The surface covered by this binder, on a WYL domain-containing protein from Nocardioides, was a patch of strands and loops in which aliphatic and aromatic side chains lay among charged ones.

Target sequence: MGQPAAKVVRRLTRAHEKDRAVRLRLGGRRRPTWGYVLALTDSWVVVHVLTDGYFLDEVTLVRLQDVERVDKDPAPDFTRRVVDGLGVPVATLDAAPGATLGLLLRSLADRGRLVLLHQRVAPDYLHVEVGIILAVGKKHLKFHAVKGDGRWWPTWGRRQLARIERVSVGGRYLAALERFGDPPPAHDTGS

The starting design was a three-helix minibinder of 65 residues: MSEELLEELLEIAEKRFKEQGDGNPGAVEYFKEKLKNAKTDKEKKKTAIDFLDYVDYDVKKFEKA

Co-folded model of the target and the binder:
Amino acid sequence: MGQPAAKVVRRLTRAHEKDRAVRLRLGGRRRPTWGYVLALTDSWVVVHVLTDGYFLDEVTLVRLQDVERVDKDPAPDFTRRVVDGLGVPVATLDAAPGATLGLLLRSLADRGRLVLLHQRVAPDYLHVEVGIILAVGKKHLKFHAVKGDGRWWPTWGRRQLARIERVSVGGRYLAALERFGDPPPAHDTGS
Amino acid sequence: MSEELLEELLEIAEKRFKEQGDGNPGAVEYFKEKLKNAKTDKEKKKTAIDFLDYVDYDVKKFEKA
């Protein structure tokens, strides 16, 4: 957690305080993540992502240790003007510094809503999947995945929290899967 | 590493995968295919360690041998 993490935290904090978009360069990924910082915890940064054409899209949680570099938006006032003009408000999030991934997820998504999950299976294999979070435990979450064609896997399974590098909620891709995919399977809610 | 040890480690990893109820069969296929295609003992050992680590097995027990 050396000097690059400290610089990253300082730059994210300043961008958050100034309501300015940032560009995050993540380890092993070609495209930066562009968007507004909604919250910063000890382990996570929460970003409301901008896509092509300044459209606010999903909200994404990124593990701070995976952020290699934070670049400033080159035209922050123009970016804000376009975003405001497009009429979708930047989300807000009230998060404690010690908030866990589970608490952040409960703050960002209702139960039963789709999330997009990035899990590091091996150093050279990052698995991306969509599904619903059934429960968040201490070291694992219970997850029922849906395929890209809207069909659900037969059963839910566990995902290790330590391997999760990024989680996204909302946005146009997940909305399309929710609208046009198969209905989610019934789950026992614990009673 | 011997073929026998490698088979034992794979059995441990698969058992733990099933016990965890993991719905990600692509991960198991990834490791099995990579192991089958490994051409050196170094590649085989690394793949086995990565698979054991993925199923949350204490790799220190493996590395002590």

All structures and outcomes here were computed rather than measured. Each candidate was made from the best design so far, and its substitutions were carried forward only if predicted binding improved.

The first candidate had asparagine in place of Lys34, a residue of the binder's second helix that formed a salt bridge with target Asp124. Predicted binding came out about equal to that of the starting design. Asn34 made no lasting contact, but binder Lys46 paired with Asp124, which probably compensated.

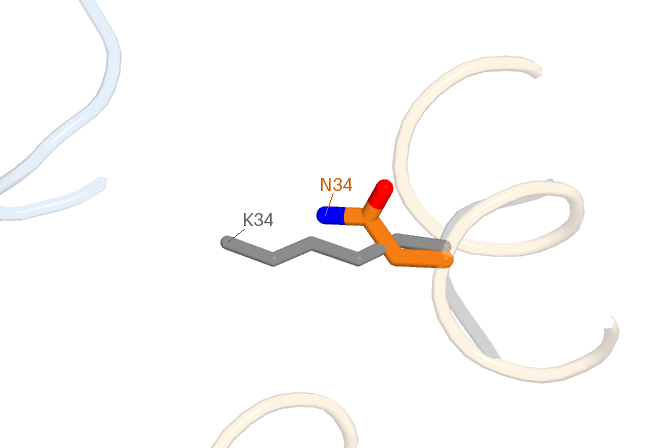
Asparagine (orange) in place of Lys34 (gray), with the old binder laid onto the new pose and no target residue (blue in other close-ups) near enough to draw. The close-ups each come from a single predicted structure, whose polar contacts are dashed; only those that persist from model to model count as bonds in the text.

Next came lysine in place of Asp56, a binder loop residue that grazed target His140 and Gln160. The variant's modelled binding paralleled that of the starting design. Lys56 rested against Gln160, and the tolerated charge reversal suggested that the aspartate had contributed little.

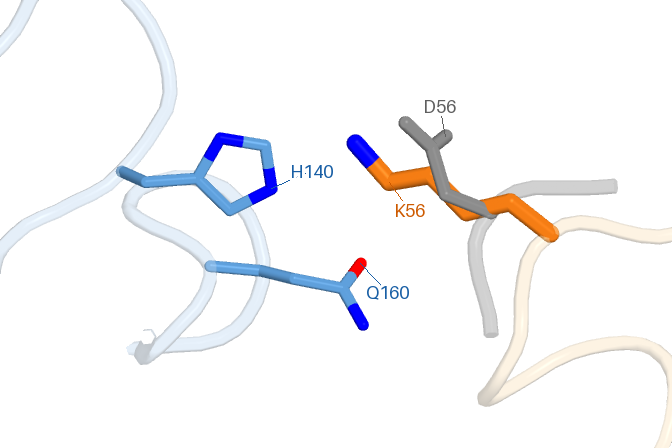
Lysine in place of Asp56, with target His140 and Gln160.

In the third helix, glutamate in place of Asp53 came with arginine in place of Tyr54. Asp53 had formed a salt bridge and a backbone hydrogen bond with target Arg163, while Tyr54 lay against Val121 and Arg163 and made a backbone hydrogen bond to Gln160. Predicted binding was lower. The binder could not be placed reliably, and the two effects could not be separated.

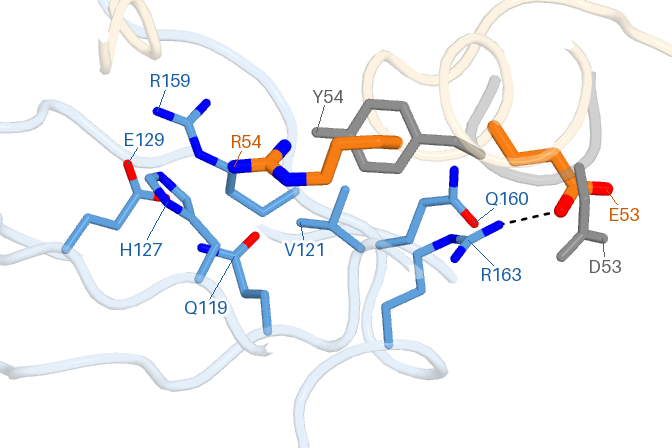
Glutamate in place of Asp53 and arginine in place of Tyr54, with target Val121, Gln160 and Arg163.

Tryptophan in place of Ala27 enlarged a second-helix residue that sat against target Val121. This variant was predicted to lose affinity. No dependable binding arrangement emerged, perhaps because the indole ring could not fit where a methyl group had.

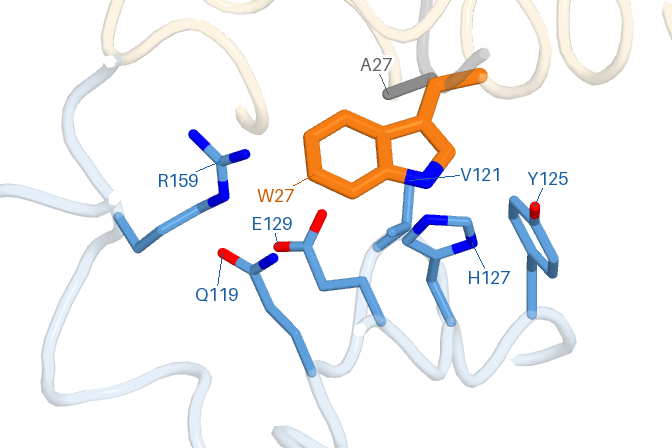
Tryptophan in place of Ala27, with target Val121, Tyr125 and His127.

Another candidate combined tyrosine in place of Ala27, glutamine in place of Lys34 and glutamate in place of Asp53, at positions touching target Val121, Asp124 and Arg163, respectively. Predicted affinity went down, and the binder's placement was uncertain. Crowding at position 27 would fit the tryptophan result, although no single substitution could be blamed.

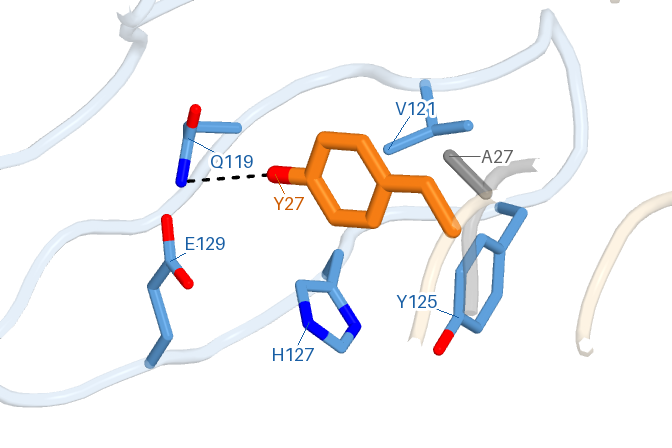
Tyrosine in place of Ala27, with target Val121, Tyr125 and His127.

Glutamate in place of Asp50, a third-helix residue that brushed target Pro123, was paired with asparagine in place of Asp56, near target His140 and Gln160. In the prediction, this binder performed like the starting design. Glu50 leaned on Pro123 but approached the negative Asp124, so packing and repulsion may have cancelled. Asn56 only skimmed Gln160.

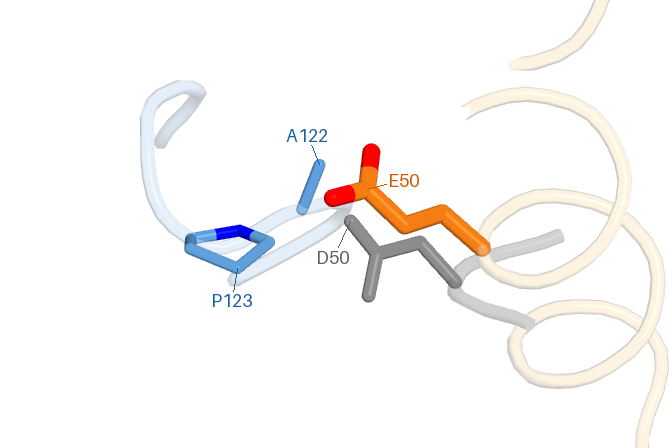
Glutamate in place of Asp50, with target Ala122 and Pro123.

Glutamate in place of Phe31 came with alanine in place of Asp53. Phe31, in the second helix, had covered target Val121 and Ala122, and Asp53 had paired with Arg163. Predicted binding came out weaker than for the starting design, with no trustworthy model of the complex. A carboxylate on a nonpolar patch was a plausible cause, though its effect was not isolated.

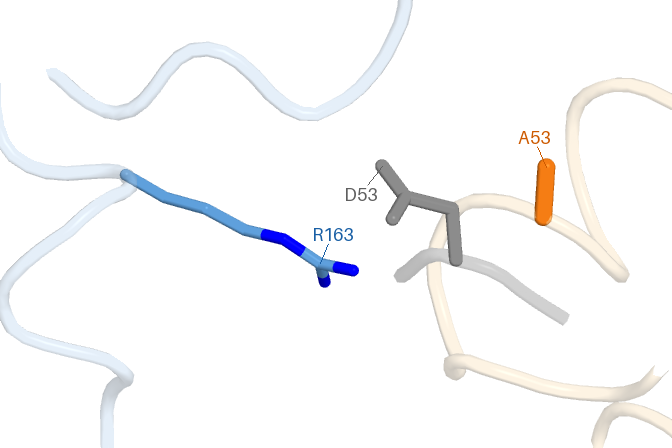
Alanine in place of Asp53, with target Arg163.

Arginine in place of Tyr54 was then tried alone, replacing the ring that lay against target Val121 and Arg163. The variant underperformed the starting design in modelled binding, and its position on the target was unresolved. This substitution was thus harmful by itself, probably because it removed aromatic packing and brought a positive charge near Arg163.

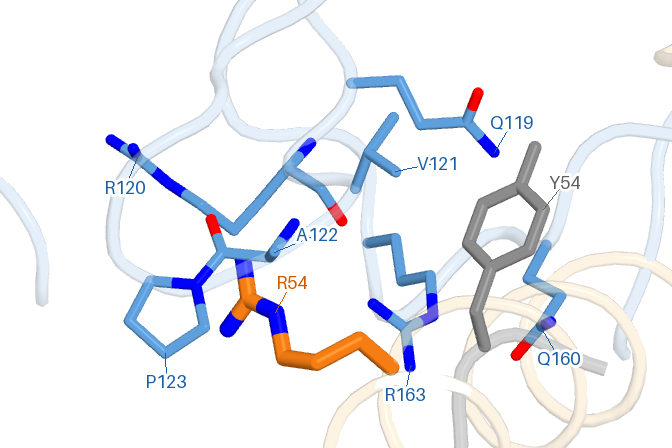
Arginine in place of Tyr54, laid onto the earlier design's pose, with target Val121, Gln160 and Arg163.

Methionine in place of Phe31 changed the side chain covering target Val121 and Ala122. Predicted binding held steady. Met31 kept the Val121 contact, while binder Tyr54 gained one with target Gln119 and binder Tyr30 lost its hydrogen bond to Asp124. A nonpolar side chain without a ring apparently sufficed here.

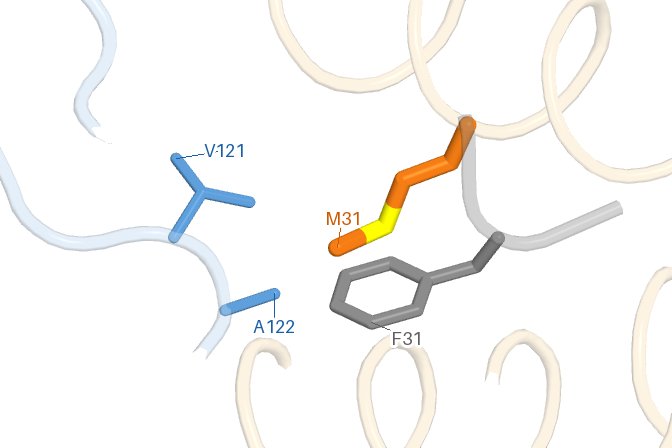
Methionine in place of Phe31, with target Val121 and Ala122.

Glutamate in place of Asp56 lengthened the loop residue that had only just reached target His140 and Gln160. The variant gained predicted affinity and became the best design so far. Glu56 hydrogen-bonded to His140 and packed against Gln160, so the extra methylene group probably supplied the reach that aspartate lacked.

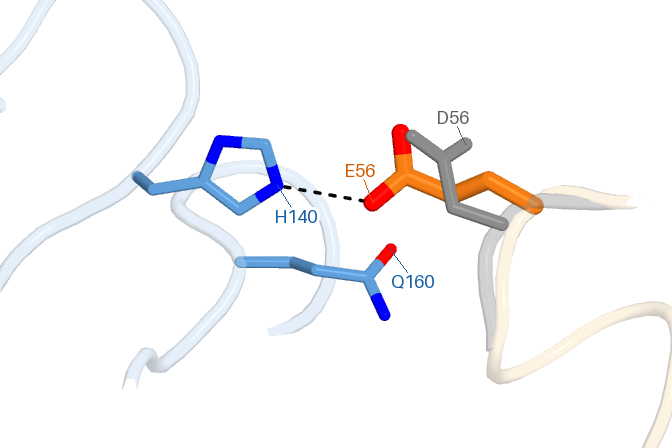
Glutamate in place of Asp56, with target His140 and Gln160.

With Glu56 retained, arginine in place of Asp53 reversed the charge that had paired with target Arg163. Predicted affinity stayed about the same. Arg53 hardly met Arg163, and other contacts shifted, including a new hydrogen bond from binder Glu56 to target Gln160. The salt bridge appeared dispensable in this setting.

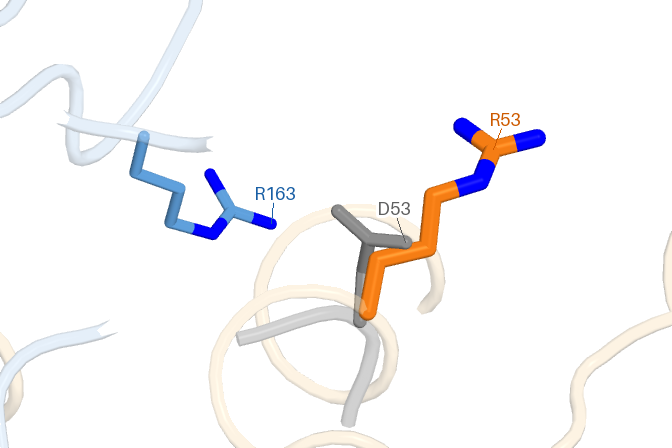
Arginine in place of Asp53, with target Arg163.

Histidine in place of Asp41 altered a third-helix position with no persistent target contact. This binder was predicted to outperform the best design so far, and His41 was kept. The histidine made no persistent contact either, so the interface did not explain the gain.

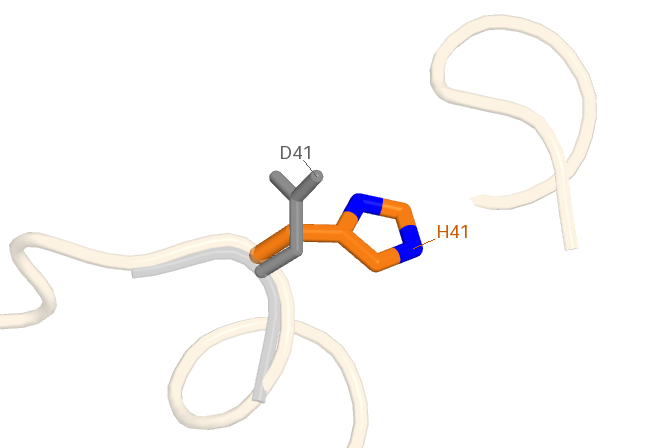
Histidine in place of Asp41, with no target residue close enough to draw.

Next was tryptophan in place of Tyr30, a second-helix residue that lay against target Val121, Ala122 and Tyr125 and hydrogen-bonded to Asp124. Computed binding came out weaker than for the best design so far. Trp30 touched Ala122, Asp124 and Tyr125, but the hydrogen bond and the Val121 contact were gone. Tyrosine probably suited this partly polar site by offering both a ring and a hydroxyl.

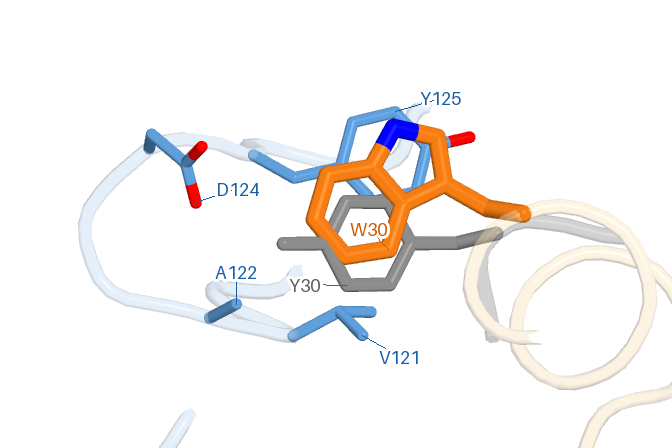
Tryptophan in place of Tyr30, with target Val121, Ala122, Asp124 and Tyr125.

Asparagine in place of Asp50, which lightly touched target Ala122 and Pro123, came with methionine in place of Ala65, the binder's last residue, which had no steady partner. The variant's predicted binding surpassed that of the best design so far, and both substitutions were carried forward. Contacts at both positions were unchanged, leaving the cause open. Removing a negative charge near target Asp124 was one possibility.

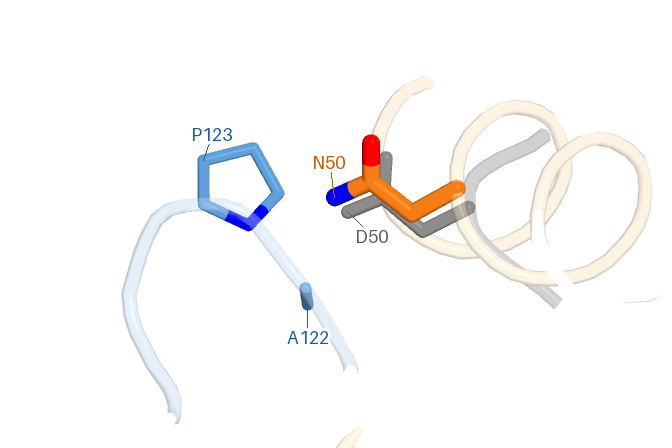
Asparagine in place of Asp50, with target Ala122 and Pro123.

Lysine in place of Leu5 changed a first-helix residue outside the interface. Predicted binding was lower. Lys5 did not engage the target either, so the contacts gave no explanation, although losing a leucine might have loosened the binder's own helical packing.

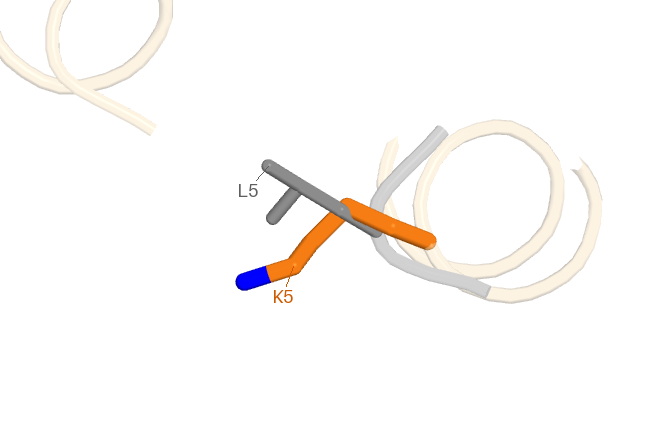
Lysine in place of Leu5, with no target residue close enough to draw.

Methionine in place of Glu56 replaced the side chain that hydrogen-bonded to target His140 and lay against both His140 and Gln160. The variant lost a great deal of predicted affinity and could not be positioned with confidence. The missing hydrogen bond was probably only part of the reason: aspartate, lysine and asparagine had all been accommodated without it, suggesting that the site also preferred a polar residue.

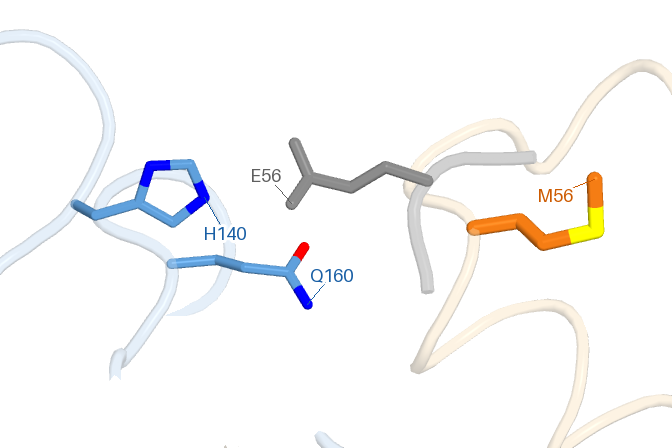
Methionine in place of Glu56, with target His140 and Gln160.

Asparagine in place of Gln20, in the first helix, came with glutamine in place of Pro25 and leucine in place of Val28, both in the second. Of the old residues, only Pro25 had a steady partner, target Trp153. Predicted affinity went up, and all three substitutions were kept.

Gln25 still lay on Trp153 and Leu28 made no stable target contact, while Asn20 packed against target Arg158 and made a backbone hydrogen bond to it. In the binder's adjoining loop, Gly21 bonded backbone to backbone with Arg158, Asp22 took over from Gly23 in bonding to target Arg159, and Asn24 gained a hydrogen bond to target Gln119. Closer pairing with the target strand probably helped, but no one substitution could be credited.

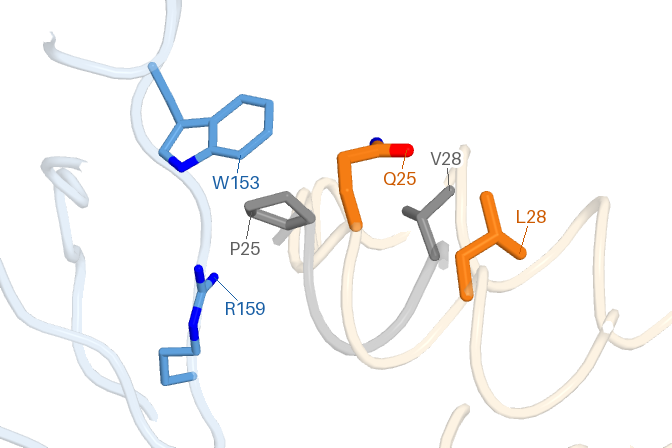
Glutamine in place of Pro25 and leucine in place of Val28, with target Trp153 and Arg159.

Glutamine in place of Asp22 altered the loop residue that made a backbone hydrogen bond to target Arg159. In the prediction, this binder fell far short of the best design so far. Gln22 kept that bond, so the contacts did not explain the loss. Aspartate often stabilizes turns and may have held this loop in shape.

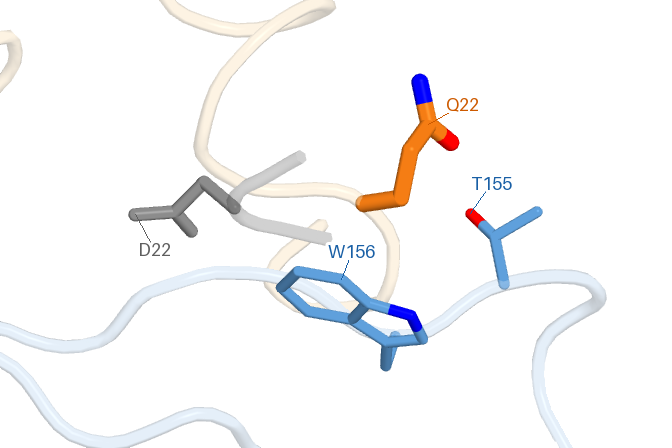
Glutamine in place of Asp22, with target Thr155 and Trp156 and the old binder laid onto the new pose.

The best design overall carried Asn20, Gln25, Leu28, His41, Asn50, Glu56 and Met65. Its interface was confidently modelled and included a salt bridge from binder Glu56 to target Arg158, and its predicted binding was far better than at the start.

Final sequence: MSEELLEELLEIAEKRFKENGDGNQGALEYFKEKLKNAKTHKEKKKTAINFLDYVEYDVKKFEKM

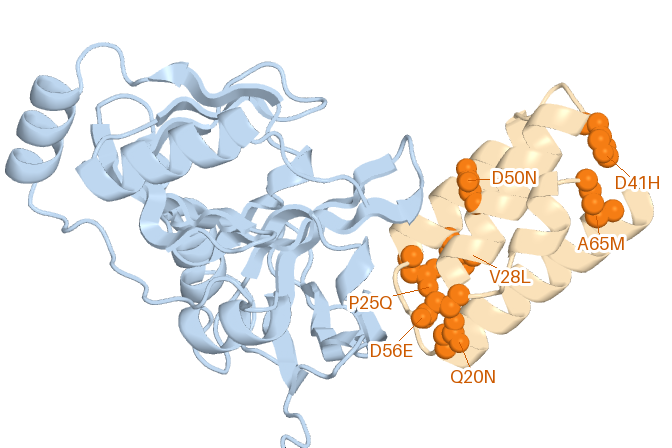
The final complex, with the target pale blue, the binder pale orange and the side chains that differ from the start as orange spheres.

Taken together, the predictions favored a binder that covered target Val121 and Ala122 with closely fitting nonpolar groups: a small residue at position 27, phenylalanine or methionine at 31, and tyrosines at 30 and 54, the former also hydrogen-bonding to target Asp124. Beside this patch, they favored glutamate at 56, long enough to reach target His140, and a segment from 20 to 24 that retained Asp22 and hydrogen-bonded to target Arg158, Arg159, Gln119 and His127. The salt bridges from binder positions 34 and 53 could each be given up. The predictions argued against a large ring at 27, tryptophan at 30, arginine at 54, lysine at 5 and possibly an acid at 31, and most strongly against methionine at 56 and glutamine at 22.